# Reading an Antibody Interface, Mutation by Mutation

Target, a STAS domain-containing protein from Pseudomonadota: MAIKITEQSDTLTHISIADEMTIYTVLEQKNELLAQLKPGQQLQLDLSAVPEIDSAGMQLLIHLKKKAKQLDNEFSLTNHSQTVVEVIGLFNLTSFFGDPIVITADRSAS

Starting antibody Fv (VH, then VL; residues numbered sequentially along each chain): VH: QVQLKESGPGLVAPSQSLSITCTVSGFSLTDYAVNWIRQPPGKGLEWLGMIWSDGDTNYNSALKSRLSITKDNSKSQVFLKMNSLQTDDTARYYCARTLGRGKPIGGFEYWGQGTLVTVSA VL: DIQMTQTTSSLSASLGDRVTISCRASHDIDGNLNWYQQKPDGTLKLLIYYEEILNSGVPSRFSGSGSGTDYSLTISNLEQEDVATYFCQQLYNGRATFGGGTKLEIK

In silico complex, binder last:
């Protein structure tokens, strides 16, 4: 199961994603995640187990954030894998998502 | 569980006023907007108006001069009043709650069964 | 008020078909578009809200799309239980308007 609801109440849904978020996966992921955007509630996505995200995956996250605003849903990304942090930074989307992103000073492989 | 139930007069003479009560349960009127909709026999749906959680109202522009929506939060009741009835006001009248809490967003998720009002001499 | 137009008043299709019902707004409604099903017994059900989001318990063969002024409801793999009248509705700034409805029949 690539998408797991890890907490759900009348006001909050917390979801963990443990699959890639790419052009091969986003159509099904979109349907499943949109079903969890309840008006006036909160949705949290834990992305710590996402091994890979491409531009289609980023477009899905952008779509969810914009739709959440229309629904008065508090949508947030609660944890990031290092791959997700790097792609968010590459697309200059850090302030758009509003999540704190700590860029770890790793020695780069040459 | 969320429920809405309309209670109305059934038969009303032309030129008289209509009063319908929507009794709600399973939610608070201070948390959700409630809408009134009607459907004449064999015809489509017509939105009449809305009362917001804070008591503000919006009305269908074509009917505004004849409509009044009020509520009693403590009795869980919403009231529709329509003046100067004519035979073409014959319809099934519904109350419905929006999906969204606070703001009136997300469509009408819960509907009453509706009450038929016939305007006839 | 914003006018909502469903130009097709009735539509006939076969079991298993894909059908699309159109809805047009007189003004840009920014995706604030809902779809309702009314069964022949008069029962009303919210199918889709905010253009594309399926309400709880609605089968995945229903889908919504559109933007700006032009919206559509698609039913794939049509079933007998889908015989109903379908209404679009805008809900924006505390005001609502319904389309005229599209009656779907199985031939």
């Amino acid at each position: 199961m690539a998408i797991k609801i890890t907490e759900q109440s009348d006001t909050l849904t917390h979801i963990s994603i443990a699959d890639e978020m790419t052009i091969y996966t986003v159509l099904e992921q979109k349907n499943e995640l949109l079903a969890q955007l309840k008006p006036g509630q909160q949705l949290q996505l834990d992305l710590s187990a996402v091994p890979e995200i491409d531009s289609a995956g980023m477009q899905l996250l952008i779509h969810l954030k914009k739709k959440a605003k229309q629904l008065d849903n508090e949508f947030s990304l609660t944890n990031h894998s290092q791959t997700v942090v790097e792609v968010i930074g590459l697309f200059n989307l850090t302030s758009f998502f509003g999540d704190p992103i700590v860029i770890t000073a790793d020695r780069s492989a040459s | 569980q969320v429920q809405l139930k309309e209670s109305g007069p059934g038969l009303v003479a032309p030129s008289q006023s209509l009063s319908i009560t929507c009794t709600v349960s399973g939610f608070s009127l201070t948390d959700y907007a409630v809408n009134w909709i009607r459907q004449p026999p064999g015809k489509g749906l017509e939105w009449l108006g809305m009362i917001w959680s804070d008591g503000d109202t919006n009305y269908n522009s074509a009917l505004k001069s004849r409509l009044s929506i009020t509520k009693d939060n403590s009795k869980s009741q919403v009231f529709l009043k329509m003046n100067s009835l004519q035979t073409d006001d014959t319809a099934r009248y519904y109350c419905a709650r929006t999906l969204g809490r606070g703001k009136p967003i997300g469509g009408f998720e819960y509907w009453g069964q509706g009450t038929l009002v016939t305007v006839s001499a | 008020d914003i006018q909502m137009t469903q130009t097709t008043s009735s539509l006939s299709a076969s079991l298993g078909d894909r059908v699309t019902i159109s809805c047009r707004a007189s003004h840009d409604i920014d995706g604030n578009l809902n779809w309702y099903q009314q069964k022949p017994d008069g029962t009303l059900k919210l199918l889709i809200y905010y253009e594309e989001i399926l309400n709880s318990g609605v089968p995945s063969r229903f889908s919504g799309s559109g933007s700006g002024t032009d919206y559509s409801l698609t039913i794939s793999n049509l079933e007998q239980e889908d015989v109903a009248t379908y209404f679009c509705q805008q809900l924006y700034n505390g005001r609502a308007t319904f389309g005229g409805g599209t009656k779907l029949e199985i031939k």

The structures and binding effects described here are inferred by computation; none has been observed in an experiment.

## 1. H:Leu99→Met/H:Gly100→Ala/L:Tyr50→Gln

Q: Is the H:Leu99→Met/H:Gly100→Ala/L:Tyr50→Gln mutant predicted to be the better binder here?

A: Yes, predicted far better, so it replaces the starting design as the current lead. In CDR-H3, H:Met99 keeps the packing on target Pro39 that H:Leu99 had, and H:Ala100 now packs there too, where H:Gly100 made only marginal contact. In CDR-L2, L:Gln50 keeps the backbone hydrogen bond to target Lys67 and the packing on Gln70 and Leu71, while its side chain hydrogen-bonds Gln70. A polar amide plausibly suits that polar partner, but the three mutations came together and none can be credited alone.

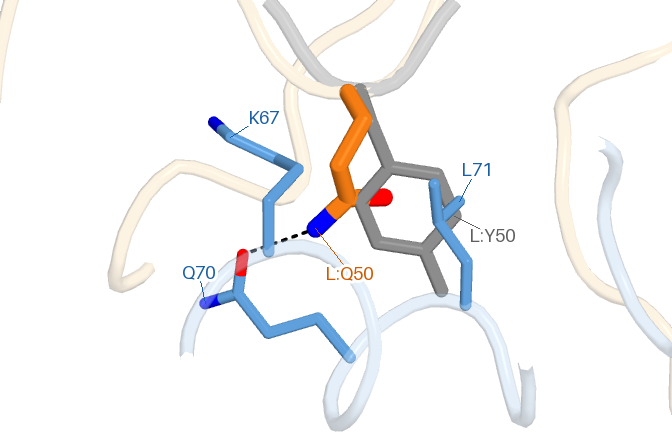
Close-up of L:Tyr50→Gln with target Lys67, Gln70 and Leu71; the old side chain is gray, the new one orange and the target's residues blue. In every panel, a dashed line is a polar contact in that particular model; the text follows the consensus of the predictions, so the two can differ.

## 2. L:Asp30→Thr/L:Ile53→Leu

Q: Would the L:Asp30→Thr/L:Ile53→Leu mutant outcompete the current lead for the target?

A: Plausibly it would lose, so the lead stands. In CDR-L1, L:Asp30 bonds target Gln70 through both backbone and side chain; L:Thr30 keeps only the backbone bond. In CDR-L2, L:Leu53 still packs on target Leu34 and Lys67 and adds Leu71. The lost side-chain bond may matter, but contacts are gained elsewhere, so the contacts do not clearly explain the result.

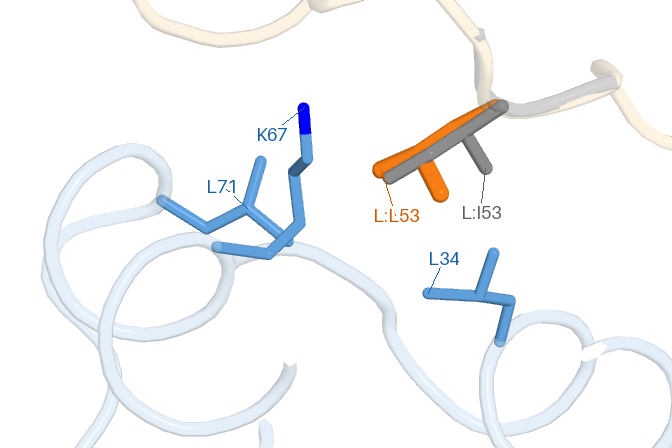
Close-up of L:Ile53→Leu with target Leu34, Lys67 and Leu71, the old binder laid onto the new pose.

## 3. L:Gln50→Ala/L:Ile53→Trp

Q: What's the likely effect of L:Gln50→Ala/L:Ile53→Trp?

A: Likely a large loss in binding, and the lead is kept. Both positions are in CDR-L2. In the lead, L:Gln50 hydrogen-bonds target Gln70 and L:Ile53 packs on Leu34 and Lys67. The model finds no placement of this mutant it can trust, so its new contacts cannot be read. One inference is that alanine is too small and nonpolar to replace glutamine's side-chain bond; tryptophan's separate effect is unknown.

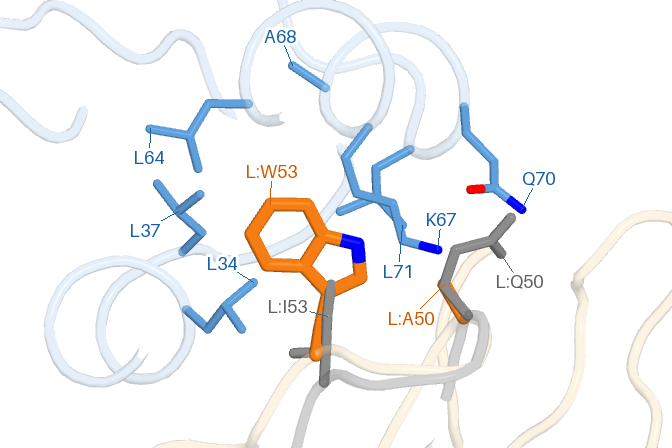
Close-up of L:Ile53→Trp and L:Gln50→Ala, with target Leu34, Lys67, Gln70 and Leu71 among the residues drawn.

## 4. H:Ala100→Asp/L:Tyr49→Phe/L:Ile53→Val

Q: In the computational model, does H:Ala100→Asp/L:Tyr49→Phe/L:Ile53→Val tighten or loosen the complex with the target?

A: It loosens the complex greatly, and the lead is unchanged. In the lead, H:Ala100 packs on target Pro39, the framework residue L:Tyr49 on Pro39 and Leu71, and L:Ile53 on Leu34 and Lys67. The mutant's pose is too uncertain to show what replaces these. Aspartate's charge is probably a poor match for nonpolar Pro39, though the data do not separate the three mutations.

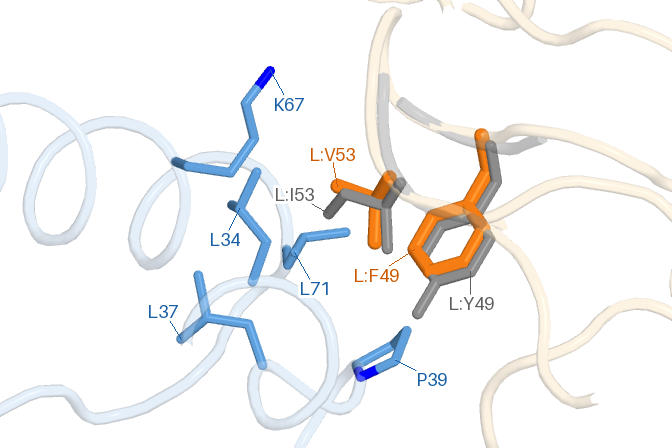
Close-up of L:Tyr49→Phe and L:Ile53→Val with target Leu34, Leu37, Pro39, Lys67 and Leu71.

## 5. L:Tyr49→Ala/L:Glu52→Asp

Q: I'm curious, and would appreciate your insight, about whether L:Tyr49→Ala/L:Glu52→Asp leaves the target bound more firmly than the current lead does.

A: No, far less firmly by prediction, so the lead remains. L:Ala49 has no lasting contact with the target, giving up tyrosine's packing on Pro39 and Leu71. In CDR-L2, L:Asp52 keeps the salt bridges to target Lys30 and Lys67 and the hydrogen bond to His63, but not the packing on Leu34 and Lys67. Both new side chains are smaller, which plausibly explains the missing packing.

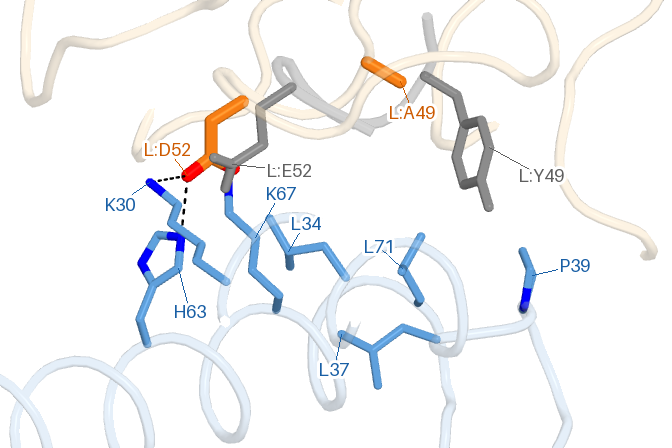
Close-up of L:Glu52→Asp and L:Tyr49→Ala, with target Lys30, Leu34, Pro39, His63, Lys67 and Leu71 among the residues drawn.

## 6. H:Asn58→Ser/H:Gly102→Lys

Q: Is the H:Asn58→Ser/H:Gly102→Lys mutant predicted to be the better binder here?

A: Yes, predicted better, and it becomes the current lead. Neither H:58, in CDR-H2, nor H:102, in CDR-H3, holds a steady contact with the target before or after. The changes appear elsewhere: H:Lys103 now packs on target Asp72 and forms a salt bridge with it, and L:Tyr49 hydrogen-bonds the backbone of Leu37. Any benefit would therefore be indirect, and the contacts do not show which mutation brings it.

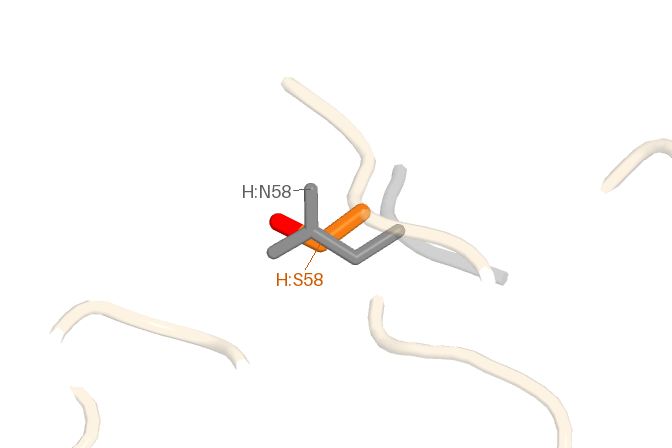
Close-up of H:Asn58→Ser, with no target residue close enough to be drawn.

## 7. L:Asn32→Lys/L:Tyr49→Arg/L:Glu51→Leu

Q: Would the L:Asn32→Lys/L:Tyr49→Arg/L:Glu51→Leu mutant outcompete the current lead for the target?

A: Plausibly it would lose by a wide margin; the lead holds. In CDR-L1, L:Lys32 loses a marginal contact with target Gln70. L:Arg49 hydrogen-bonds the backbones of Ala35 and Leu37 but gives up tyrosine's packing on Pro39 and Leu71. In CDR-L2, L:Leu51 only grazes Lys67, where glutamate formed a salt bridge. Leucine has no charge to offer that lysine, a likely part of the loss.

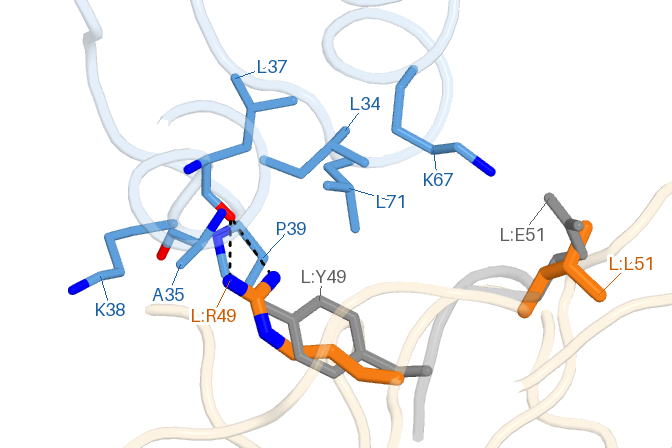
Close-up of L:Tyr49→Arg and L:Glu51→Leu, with target Ala35, Leu37, Pro39, Lys67 and Leu71 among the residues drawn.

## 8. H:Ala100→Met/H:Ile105→Leu

Q: What's the likely effect of H:Ala100→Met/H:Ile105→Leu?

A: Likely a large loss in binding, leaving the lead in place. Both residues are in CDR-H3. H:Met100 packs on target Pro39, Leu71 and Asp72, more than alanine reached, yet H:Leu105 drops isoleucine's packing on Leu71 and Asp72 and merely brushes Gln70. The binder also shifts, and L:Asp30 and L:Gln50 lose contacts. Perhaps the bulkier methionine crowds its neighbor, but the pair is not separated.

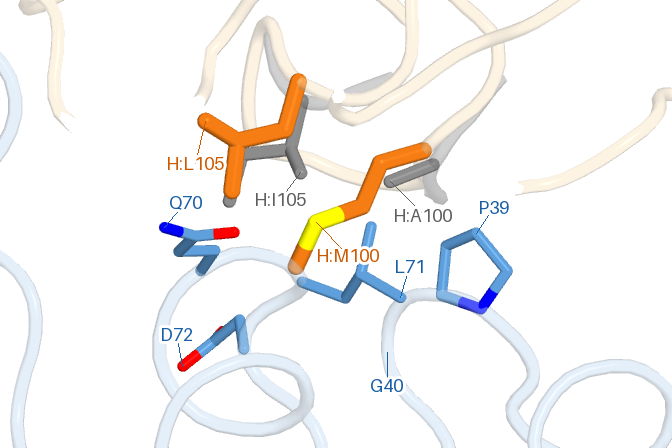
Close-up of H:Ala100→Met and H:Ile105→Leu with target Pro39, Gly40, Gln70, Leu71 and Asp72, the old binder laid onto the new pose.

## 9. H:Ala100→Ser/L:Ile53→Asp

Q: In the computational model, does H:Ala100→Ser/L:Ile53→Asp tighten or loosen the complex with the target?

A: It loosens the complex greatly, so nothing is carried forward. The lead packs H:Ala100 on target Pro39 and L:Ile53 on Leu34 and Lys67. The mutant gets no dependable pose, so its contacts are unknown. Charged aspartate is probably a poor substitute for isoleucine against nonpolar Leu34, though serine's share remains open.

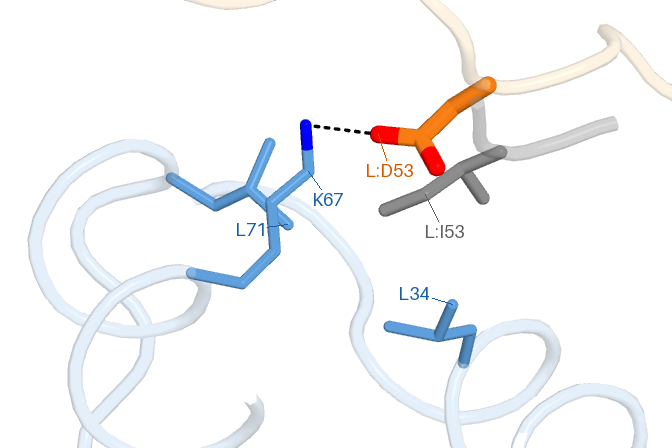
Close-up of L:Ile53→Asp with target Leu34, Lys67 and Leu71.

## 10. L:Tyr49→Arg/L:Ile53→Arg

Q: I'm curious, and would appreciate your insight, about whether L:Tyr49→Arg/L:Ile53→Arg leaves the target bound more firmly than the current lead does.

A: No, far less firmly by prediction, and the lead is retained. L:Tyr49 packs on target Pro39 and Leu71 and hydrogen-bonds the Leu37 backbone; L:Ile53 packs on Leu34 and Lys67. No reliable pose shows what the arginines do instead. A likely problem is placing positive charge at L:53, beside the positively charged Lys67.

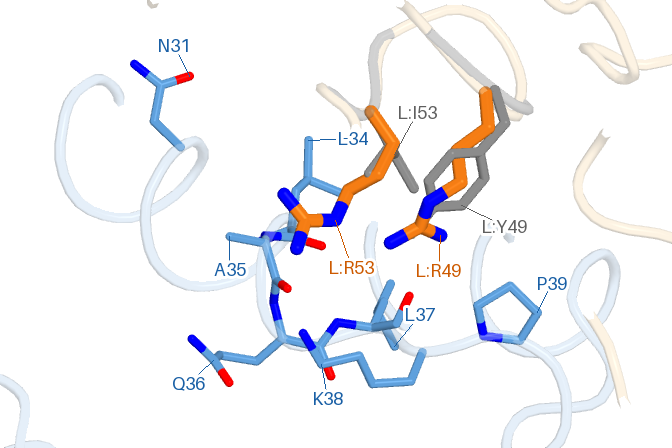
Close-up of L:Ile53→Arg and L:Tyr49→Arg, the mutant laid onto the earlier design's pose, with target Leu34, Ala35, Leu37 and Pro39 among the residues drawn.

## 11. H:Ala100→Gly/L:Tyr49→Asn

Q: Is the H:Ala100→Gly/L:Tyr49→Asn mutant predicted to be the better binder here?

A: No, predicted worse, so the lead stays. H:Gly100 hardly reaches target Pro39, and L:Asn49 has only faint contact with Pro39 and Leu71, losing the bond to the Leu37 backbone as well. L:Asp30 also loses both bonds to Gln70. New packing by H:Arg101 on Thr11 and H:Ile105 on Pro39 does not compensate in the prediction. Less nonpolar surface at both mutated positions is a plausible reason.

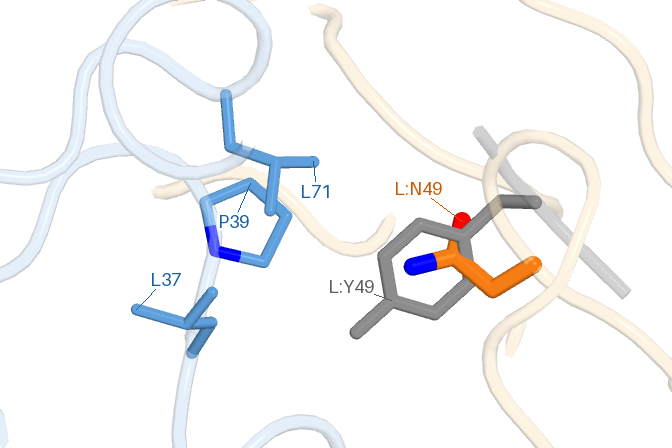
Close-up of L:Tyr49→Asn with target Leu37, Pro39 and Leu71.

## 12. L:Gln50→Ile/L:Glu51→Val

Q: Would the L:Gln50→Ile/L:Glu51→Val mutant outcompete the current lead for the target?

A: Plausibly it would lose heavily, and the lead survives. L:Ile50 keeps the backbone hydrogen bond to target Lys67 and the packing on Lys67, Gln70 and Leu71, but not the side-chain bond to Gln70. L:Val51 barely meets Lys67 and has no salt bridge. Both mutations swap polar or charged groups for nonpolar ones facing polar partners, a likely cost whose shares are unknown.

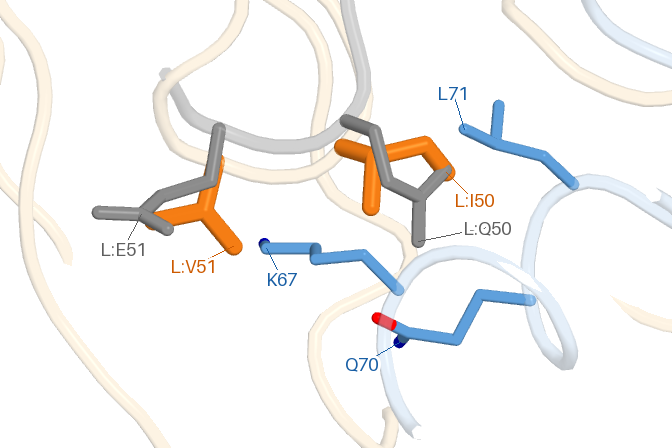
Close-up of L:Gln50→Ile and L:Glu51→Val with target Lys67, Gln70 and Leu71.

## 13. H:Lys103→Trp/L:Tyr49→Phe

Q: What's the likely effect of H:Lys103→Trp/L:Tyr49→Phe?

A: Likely a large loss in binding; the lead is not replaced. In CDR-H3, H:Lys103 packs on target Asp72 and forms a salt bridge with it, whereas H:Trp103 has only slight contact. L:Phe49 keeps the packing on Pro39 and Leu71 but drops the bond to the Leu37 backbone. Uncharged tryptophan cannot replace lysine's salt bridge, which may account for much of the loss.

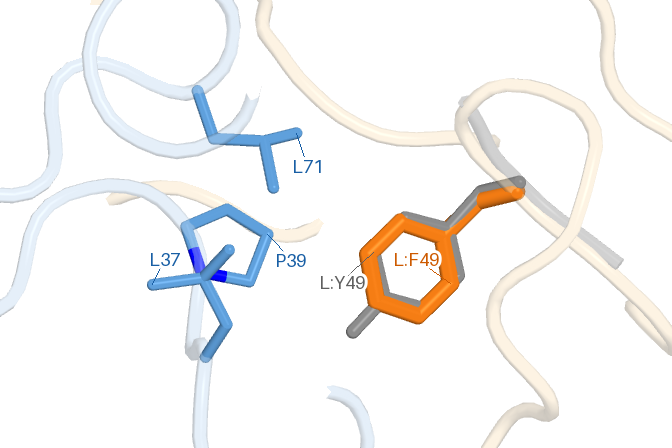
Close-up of L:Tyr49→Phe with target Leu37, Pro39 and Leu71.

## 14. L:Tyr49→Phe/L:Glu51→Ala/L:Ile53→Phe

Q: In the computational model, does L:Tyr49→Phe/L:Glu51→Ala/L:Ile53→Phe tighten or loosen the complex with the target?

A: It loosens the complex greatly, and the lead carries on. L:Phe49 again keeps the packing on target Pro39 and Leu71 without the Leu37 bond. L:Ala51 has no steady contact, and L:Phe53 packs on Lys67 and Leu71 but no longer on Leu34. L:Asp30 loses its bonds to Gln70 as well. Losing glutamate's charge opposite Lys67 is a plausible contributor, not an isolated cause.

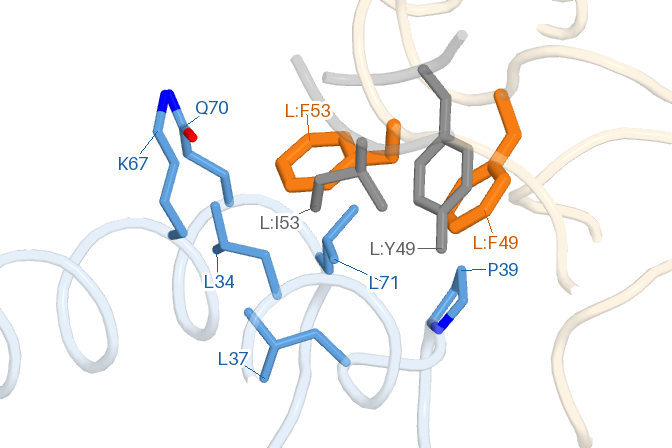
Close-up of L:Tyr49→Phe and L:Ile53→Phe, with target Leu34, Pro39, Lys67 and Leu71 among the residues drawn.

## 15. L:Asp30→Thr/L:Tyr49→His

Q: I'm curious, and would appreciate your insight, about whether L:Asp30→Thr/L:Tyr49→His leaves the target bound more firmly than the current lead does.

A: No, far less firmly by prediction, so the lead is kept. L:Thr30 makes only faint contact with target Gln70, losing both of aspartate's bonds. L:His49 likewise hardly touches Pro39 and Leu71. L:Gln50 loses its side-chain bond to Gln70, while L:Glu52 gains packing on His63. Histidine, smaller and more polar than tyrosine, probably suits this nonpolar patch less well.

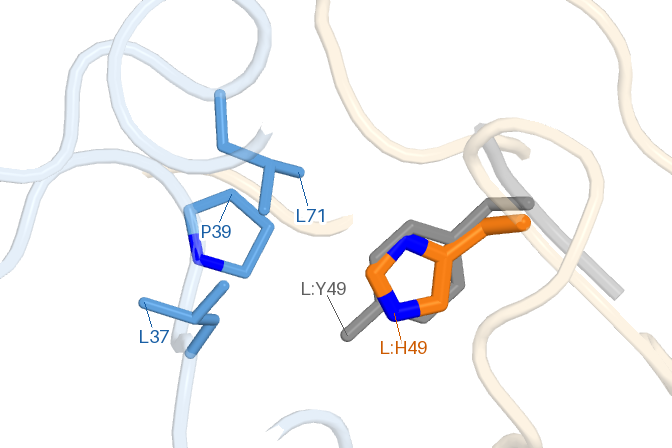
Close-up of L:Tyr49→His with target Leu37, Pro39 and Leu71.

## 16. H:Ile105→Val/L:Tyr49→Phe

Q: Is the H:Ile105→Val/L:Tyr49→Phe mutant predicted to be the better binder here?

A: Yes, predicted better, and it takes over as the current lead. H:Val105 keeps the packing on target Leu71 but not on Asp72. L:Phe49 keeps Pro39 and Leu71 while losing the bond to the Leu37 backbone. L:Gln50 and L:Ile53 also lose packing on Lys67. With fewer contacts overall, the list does not explain the gain, and the two mutations are not separated.

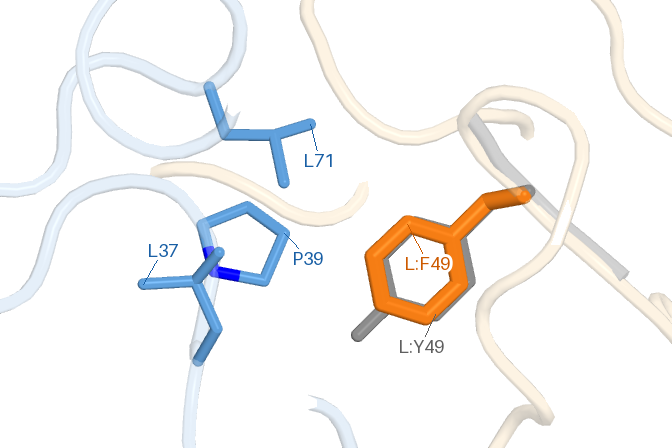
Close-up of L:Tyr49→Phe with target Leu37, Pro39 and Leu71.

## The final design

The last mutant is the overall best, predicted to bind far better than the starting design: VH: QVQLKESGPGLVAPSQSLSITCTVSGFSLTDYAVNWIRQPPGKGLEWLGMIWSDGDTSYNSALKSRLSITKDNSKSQVFLKMNSLQTDDTARYYCARTMARKKPVGGFEYWGQGTLVTVSA VL: DIQMTQTTSSLSASLGDRVTISCRASHDIDGNLNWYQQKPDGTLKLLIFQEEILNSGVPSRFSGSGSGTDYSLTISNLEQEDVATYFCQQLYNGRATFGGGTKLEIK

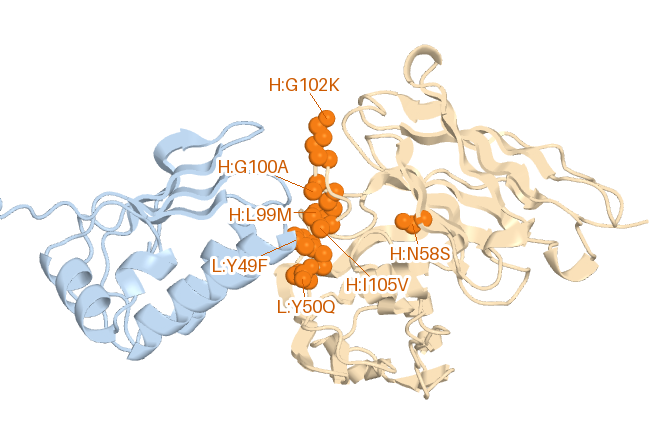
The whole final complex, target pale blue and binder pale orange, with the side chains that differ from the start as orange spheres.

## What this target wants from a binder

The predictions favor a nonpolar contact with target Pro39 and Leu71, framed by polar and charged contacts. At L:49, they favor a large aromatic side chain: tyrosine and phenylalanine both pack there, while alanine, arginine, asparagine and histidine appear only in losing mutants. Phenylalanine also appears in three losing mutants, so its partners matter. At H:100, small, nonpolar alanine is favored over glycine, serine, aspartate and methionine; H:Met99 and H:Val105 add nonpolar packing.

For target Lys67, the predictions favor glutamate at L:51, where every neutral replacement lost, and at L:52, where it also reaches Lys30 and His63. Lysine at H:103 suits Asp72. Glutamine at L:50 and aspartate at L:30 suit Gln70. Isoleucine at L:53 outlasted every replacement, whether larger, smaller or charged.

What to avoid, then, is charge against the nonpolar patch, loss of acidic groups facing Lys67, and loss of the positive charge facing Asp72. Every mutation was tested in company, so these remain leanings rather than isolated effects.